Fitting a minibinder to a DUF6933 domain-containing protein

The target is a DUF6933 domain-containing protein, or possibly one domain of it. Its site combines a helical surface with neighboring loops, and the binder is a 64-residue miniprotein with three helices.

Target sequence: MKRTKIHTTKKLQKLVKKLISTDQNHDSGKLGKWNGTVFYVDRKKCWLLTNGLTKYNVILTDIKASDLTNIDSIFKESFFGQLVYDGIITDFEKLDLIIGQLEFLPTDNDRKTTGYQNHRLRDLDWWKYEFGSLENMPIKDLTNRLNTSPIHIGKGHKTSDYTDSIKEMEKLLAE

Starting binder sequence: MSLKRKVLRMVENYKSYSYDEIEELYEEVEEYLKKNKGNPDSAETIFMSFAKKFLKYLLSRMAQ

All structures and binding outcomes here are computed rather than measured.

In the starting design, binder helix 1 lies near target Y85 and the stretch from P138 to D141. Binder helix 3 faces target F80, V84, F92 and the loop around T90. Each trial makes one or more substitutions in the incumbent, the best design up to that point.

Is K53Q expected to strengthen, weaken or preserve binding? It strengthens it greatly, by this estimate. On binder helix 3, K53 only rests against target F92. Glutamine keeps that contact and adds hydrogen bonds to the target backbone at T90 and F92, while binder K15 gains a hydrogen bond to target T61. A neutral amide can both donate and accept hydrogen bonds, which probably suits this exposed backbone. K53Q is carried forward.

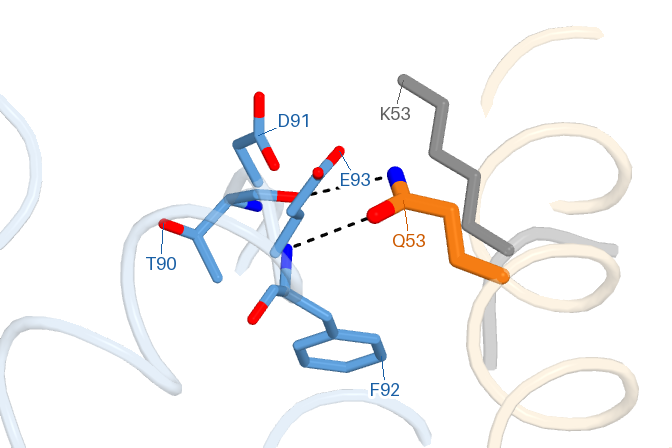
K53Q near target T90, D91, F92 and E93, with the old side chain gray, the new one orange and target residues blue. Each close-up shows one of several predicted models, with close polar atoms joined by dashes; the text counts only contacts that most of the models share.

Were the binder to carry F47R, how would it fare against the incumbent? Likely worse. F47, on helix 3, lies against target V84, whereas arginine only grazes target I89. Trading a nonpolar contact for a charge with no partner is the probable cost, and F47 stays.

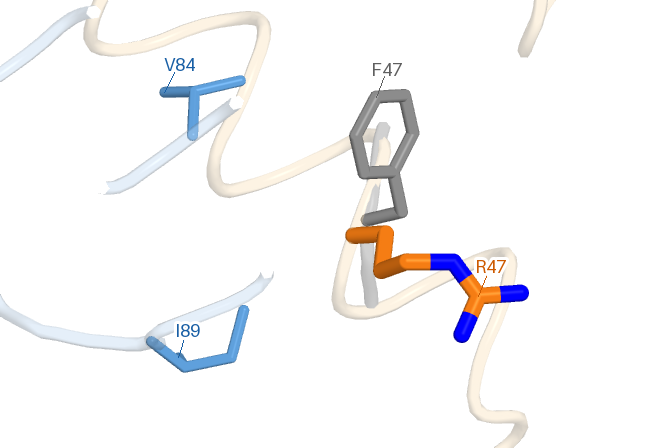
F47R beside target V84 and I89.

If we swap in V11A/I46Q, does the binder hold the target any differently? Yes, its predicted hold is much weaker. V11 on helix 1 nestles among target G81, V84, Y85 and K140, but the smaller alanine scarcely reaches G81 and K140. On helix 3, glutamine loosens the contact I46 had with target I89. Hydrogen bonds from binder K15 to target T61 and binder Q53 to target T90 also disappear. Lost packing at position 11 is a plausible cause, though this trial cannot separate the substitutions. The pair is dropped.

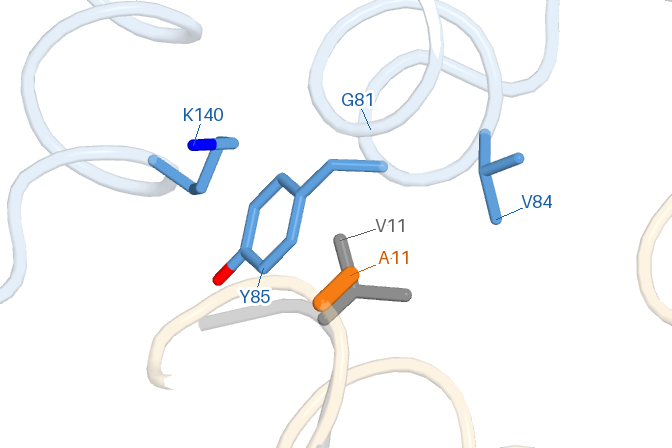
V11A among target G81, V84, Y85 and K140.

What is the best estimate for E12L/K15E: stronger, weaker or unchanged binding? Far weaker, by this estimate. On helix 1, E12 hydrogen-bonds to the target backbone at I139, K140 and D141, and K15 bonds to target T61. Leucine's side chain cannot form such bonds, and glutamate reverses the charge at position 15. Either could matter, but the variant cannot be placed reliably on the target, so its contacts are unknown. Neither is kept.

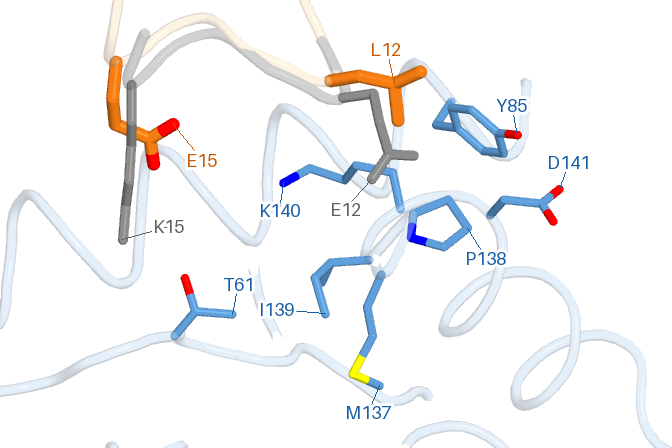
E12L/K15E with target T61, Y85 and M137 through D141.

How would a binder carrying F50T/Y57R compare with the incumbent? It is predicted to bind better. On helix 3, F50 spreads across target L83, V84, I88, I89, T90 and F92, of which threonine keeps only F92. Binder Y57 lies against target K76, E77 and F80, while arginine meets F80 and F92 and forms a salt bridge with D96. Binder Y14 gains a hydrogen bond to target E77 and binder F54 also reaches it, although binder K15 loses its bonds to target T61. The new charge pair may help, but the gain belongs to the substitutions jointly, and both are carried forward.

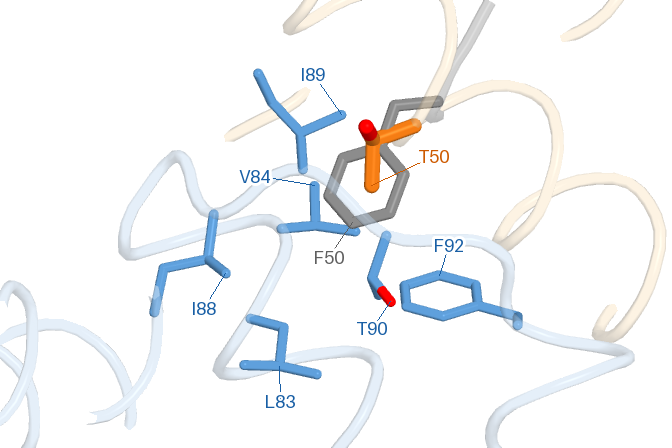
F50T with target L83, V84, I88, I89, T90 and F92.

Does I46Q alone change the binder's hold? Yes, it is predicted to hold on better. Both side chains rest on target I89, while binder Q53 gains contact with target D91 and binder R57 leaves target F92. Glutamine may suit a partly exposed loop edge, though the contacts offer no clear explanation. I46Q is kept. Its success points toward V11A as the earlier liability, with the caution that the background has since changed.

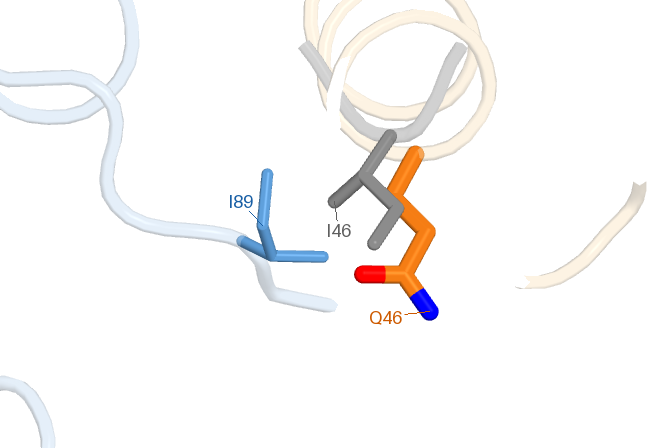
I46Q beside target I89.

Would the reversal T50F strengthen, weaken or preserve binding? It weakens it, by this estimate. In the incumbent, T50 touches target F92 and hydrogen-bonds to the backbone of T90. Phenylalanine recovers its broad nonpolar contacts but gives up that bond. Binder Q46 also loses target I89, and binder Q53 loses its bond to target T90 and its contact with D91. The ring seems to disturb its neighbors' fit along the loop, so touching more of the target need not help. T50 stays.

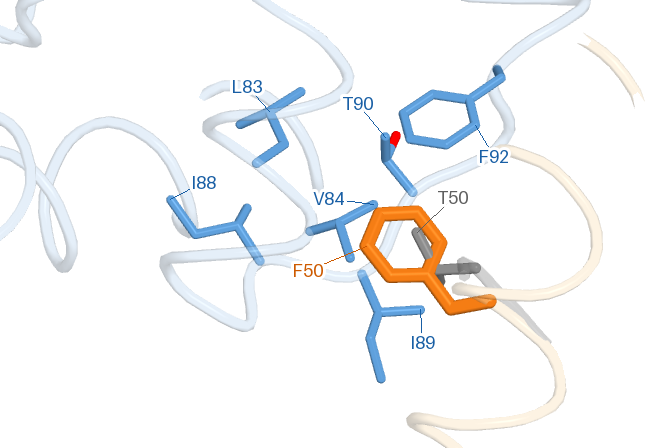
T50F with target L83, V84, I88, I89, T90 and F92.

Were the binder to carry Q53M, how would it fare? Likely on par with the incumbent. Methionine retains contact with target D91 but gives up the packing against F92 and the backbone bonds to T90 and F92. The contacts do not explain why this costs so little. Perhaps part of the earlier K53Q gain came from removing lysine. Q53 remains.

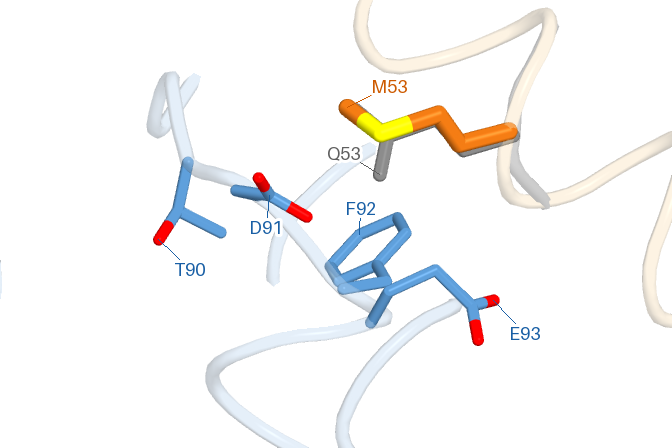
Q53M near target T90, D91, F92 and E93.

If we swap in F54V, does the hold change? Yes, the binder is predicted to lose much of its grip. From helix 3, F54 spans target E77, F80, G81, V84 and F92. Valine is probably too short to cover this largely nonpolar patch, although the variant yields no trustworthy bound arrangement to inspect. F54 is retained.

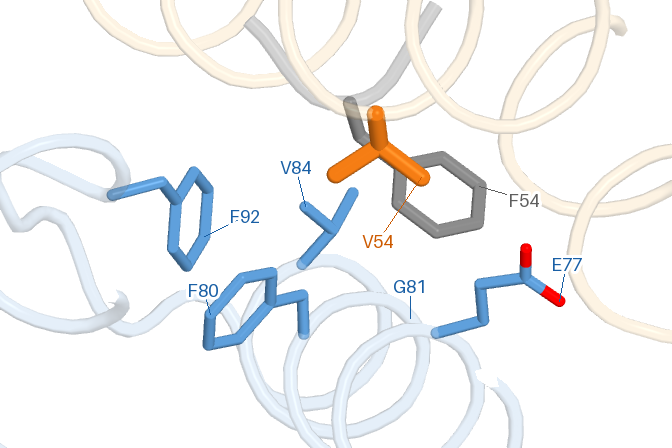
F54V among target E77, F80, G81, V84 and F92.

Should we expect E12W to strengthen, weaken or preserve binding? It weakens it greatly, by this estimate. Tryptophan keeps contact with target P138 and K140 and adds Y85, but the backbone bonds to I139, K140 and D141 vanish. Binder V11 also loses target K140, and binder L58 loses target E77. A carboxylate can accept hydrogen bonds from successive backbone NH groups, a role that bulk apparently cannot replace. E12 stays.

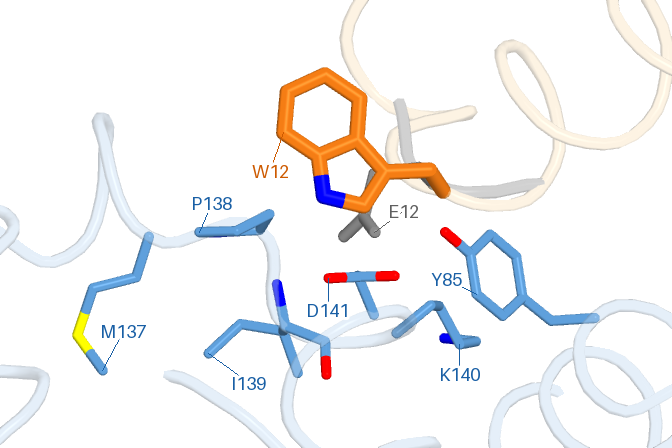
E12W with target Y85 and M137 through D141.

How would R57L/R61K fare relative to the incumbent? Likely about the same. On helix 3, leucine gives up the salt bridge to target D96 and only brushes E77 and F80. Lysine preserves the bridge R61 made with target E77 and adds hydrogen bonds to S73, while binder F54 loses target F92. Gains and losses may cancel, or the D96 bridge may be dispensable. The pair is not adopted.

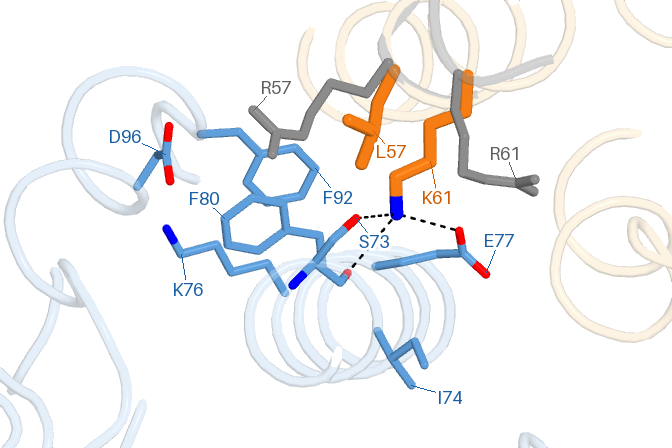
R57L/R61K with target residues including S73, E77, F80 and D96.

With V7F swapped in, does the binder hold on differently? Yes, far more weakly in the prediction. V7 on helix 1 hardly reaches target V84, and phenylalanine makes fuller contact. However, binder V11 loses target G81 and V84, and binder Y14 loses its bond to target E77. New contacts from binder Q53 to target F80 and D91, and binder R57 to target E77, do not compensate. The ring may wedge helix 1 out of position, and V7 is kept.

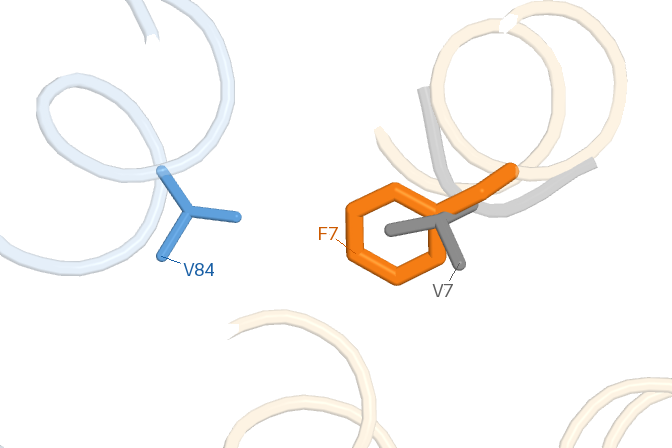
V7F beside target V84.

Does Y14R strengthen, weaken or preserve binding? It preserves it, by this estimate. On helix 1, tyrosine's hydrogen bond and packing with target E77 become a salt bridge. Binder R57 gains contacts with target E93 and D96, and binder R61 with target S73, while binder V11 and Q53 lose some of theirs. The exchange appears roughly even, and Y14 stays.

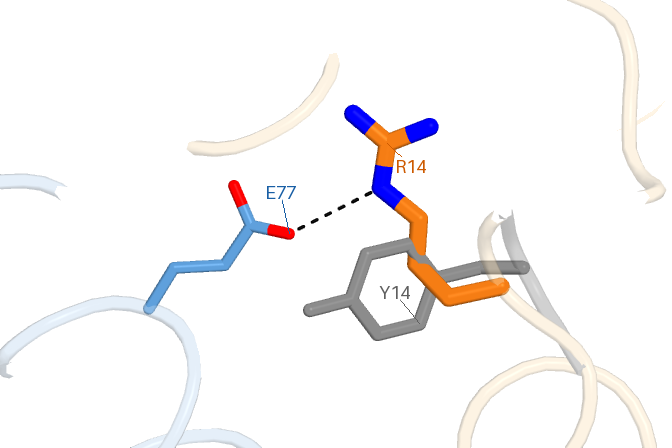
Y14R beside target E77.

Were the binder to carry K35E, how would it compare? Likely level with the incumbent. Position 35 is on helix 2, where neither side chain makes lasting contact with the target, which probably explains why charge reversal matters so little. K35 remains.

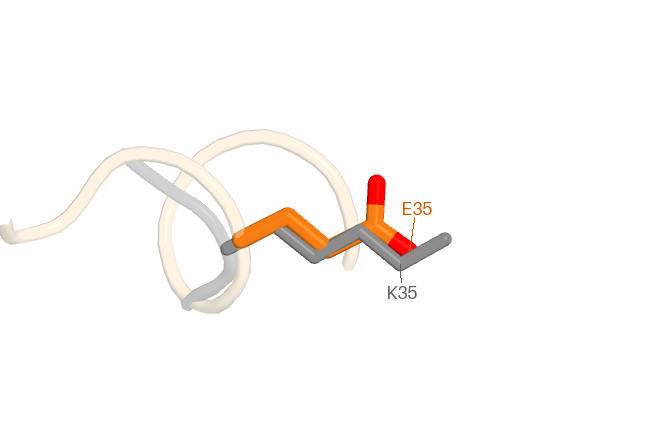
K35E, with no target residue close enough to be drawn.

If we swap in V11Q/T50F, is the hold any different? Yes, it is predicted to be far weaker, and no dependable binding arrangement emerges. Glutamine brings a longer, polar side chain to valine's snug seat by target G81, V84 and Y85, while phenylalanine replaces the threonine that bonds to target T90. Since T50F alone is less damaging, V11Q probably adds to the harm. Both are discarded.

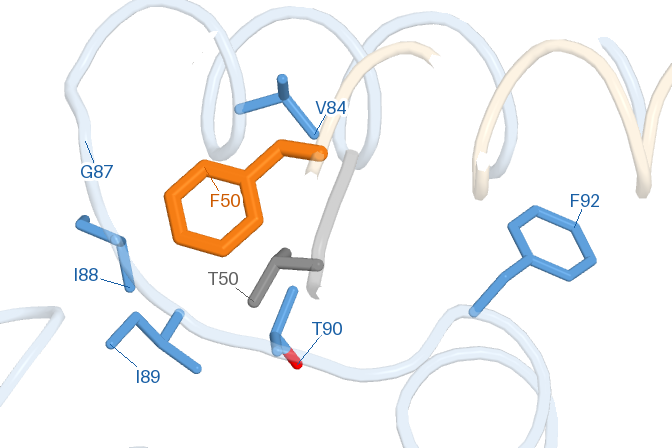
T50F with target V84, G87, I88, I89, T90 and F92.

Is V11F likely to strengthen, weaken or preserve binding? It weakens it sharply, by this estimate. The ring still meets target G81, V84 and Y85 but loses K140. Binder T50 and Q53 shift from target F92 toward F80, and binder F54 loses target V84. Excess bulk here seems to unsettle helix 3 as well, so being nonpolar is not enough. V11 stays.

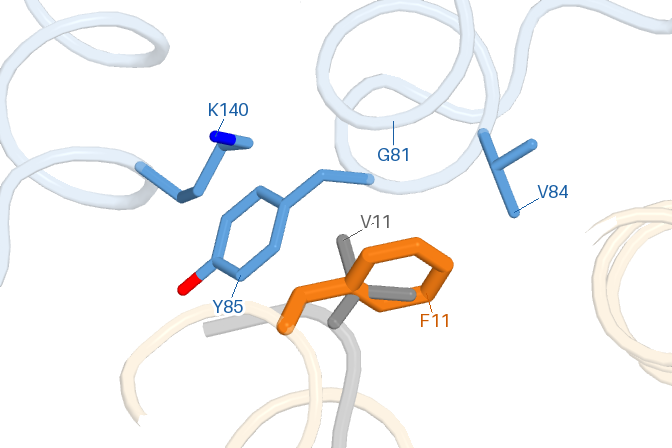
V11F among target G81, V84, Y85 and K140.

How would the binder fare with Y14F? Likely on par with the incumbent. Removing the hydroxyl ends the hydrogen bond to target E77, but the ring still lies against that residue, suggesting that the bond adds little. The incumbent is unchanged.

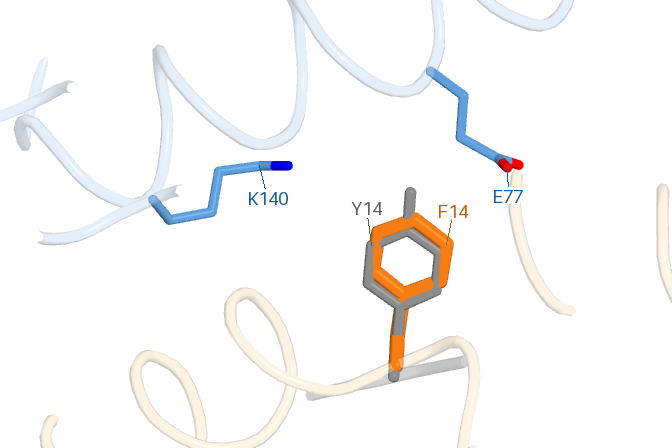
Y14F near target E77 and K140.

The best design overall carries I46Q/F50T/K53Q/Y57R. It is predicted to bind far better than the starting design, with a confidently modelled interface.

Final binder sequence: MSLKRKVLRMVENYKSYSYDEIEELYEEVEEYLKKNKGNPDSAETQFMSTAKQFLKRLLSRMAQ

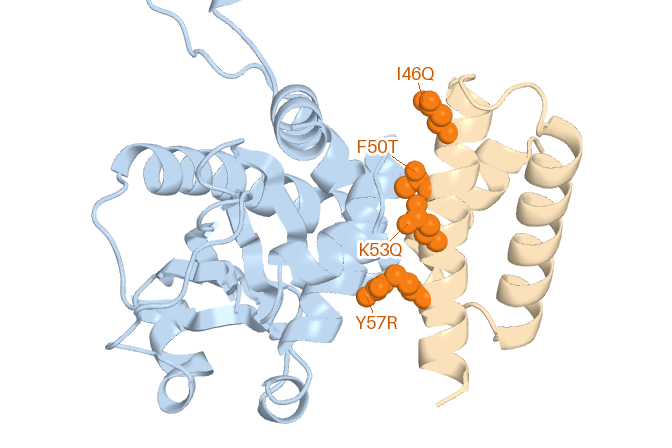
The final complex, with the target pale blue, the binder pale orange and side chains that differ from the start as orange spheres.

The predictions favor a binder built around a compact nonpolar V11 against target G81, V84 and Y85, an E12 carboxylate facing the target backbone from I139 to D141, and an aromatic F54 over target F80, V84 and F92. Along the target's T90 loop they favor neutral polar side chains, namely Q46, T50 and Q53, although methionine also serves at 53. Binder F47 is preferred to arginine beside target V84.

There is more freedom at binder position 14, where tyrosine, phenylalanine and arginine all engage target E77. Binder R57 and R61 pair with target D96 and E77, but leucine and lysine together do about as well. The predictions argue against shrinking F54, replacing E12 with a hydrophobic residue, changing the size or polarity of V11, and placing a bulky ring at binder position 7 or 50.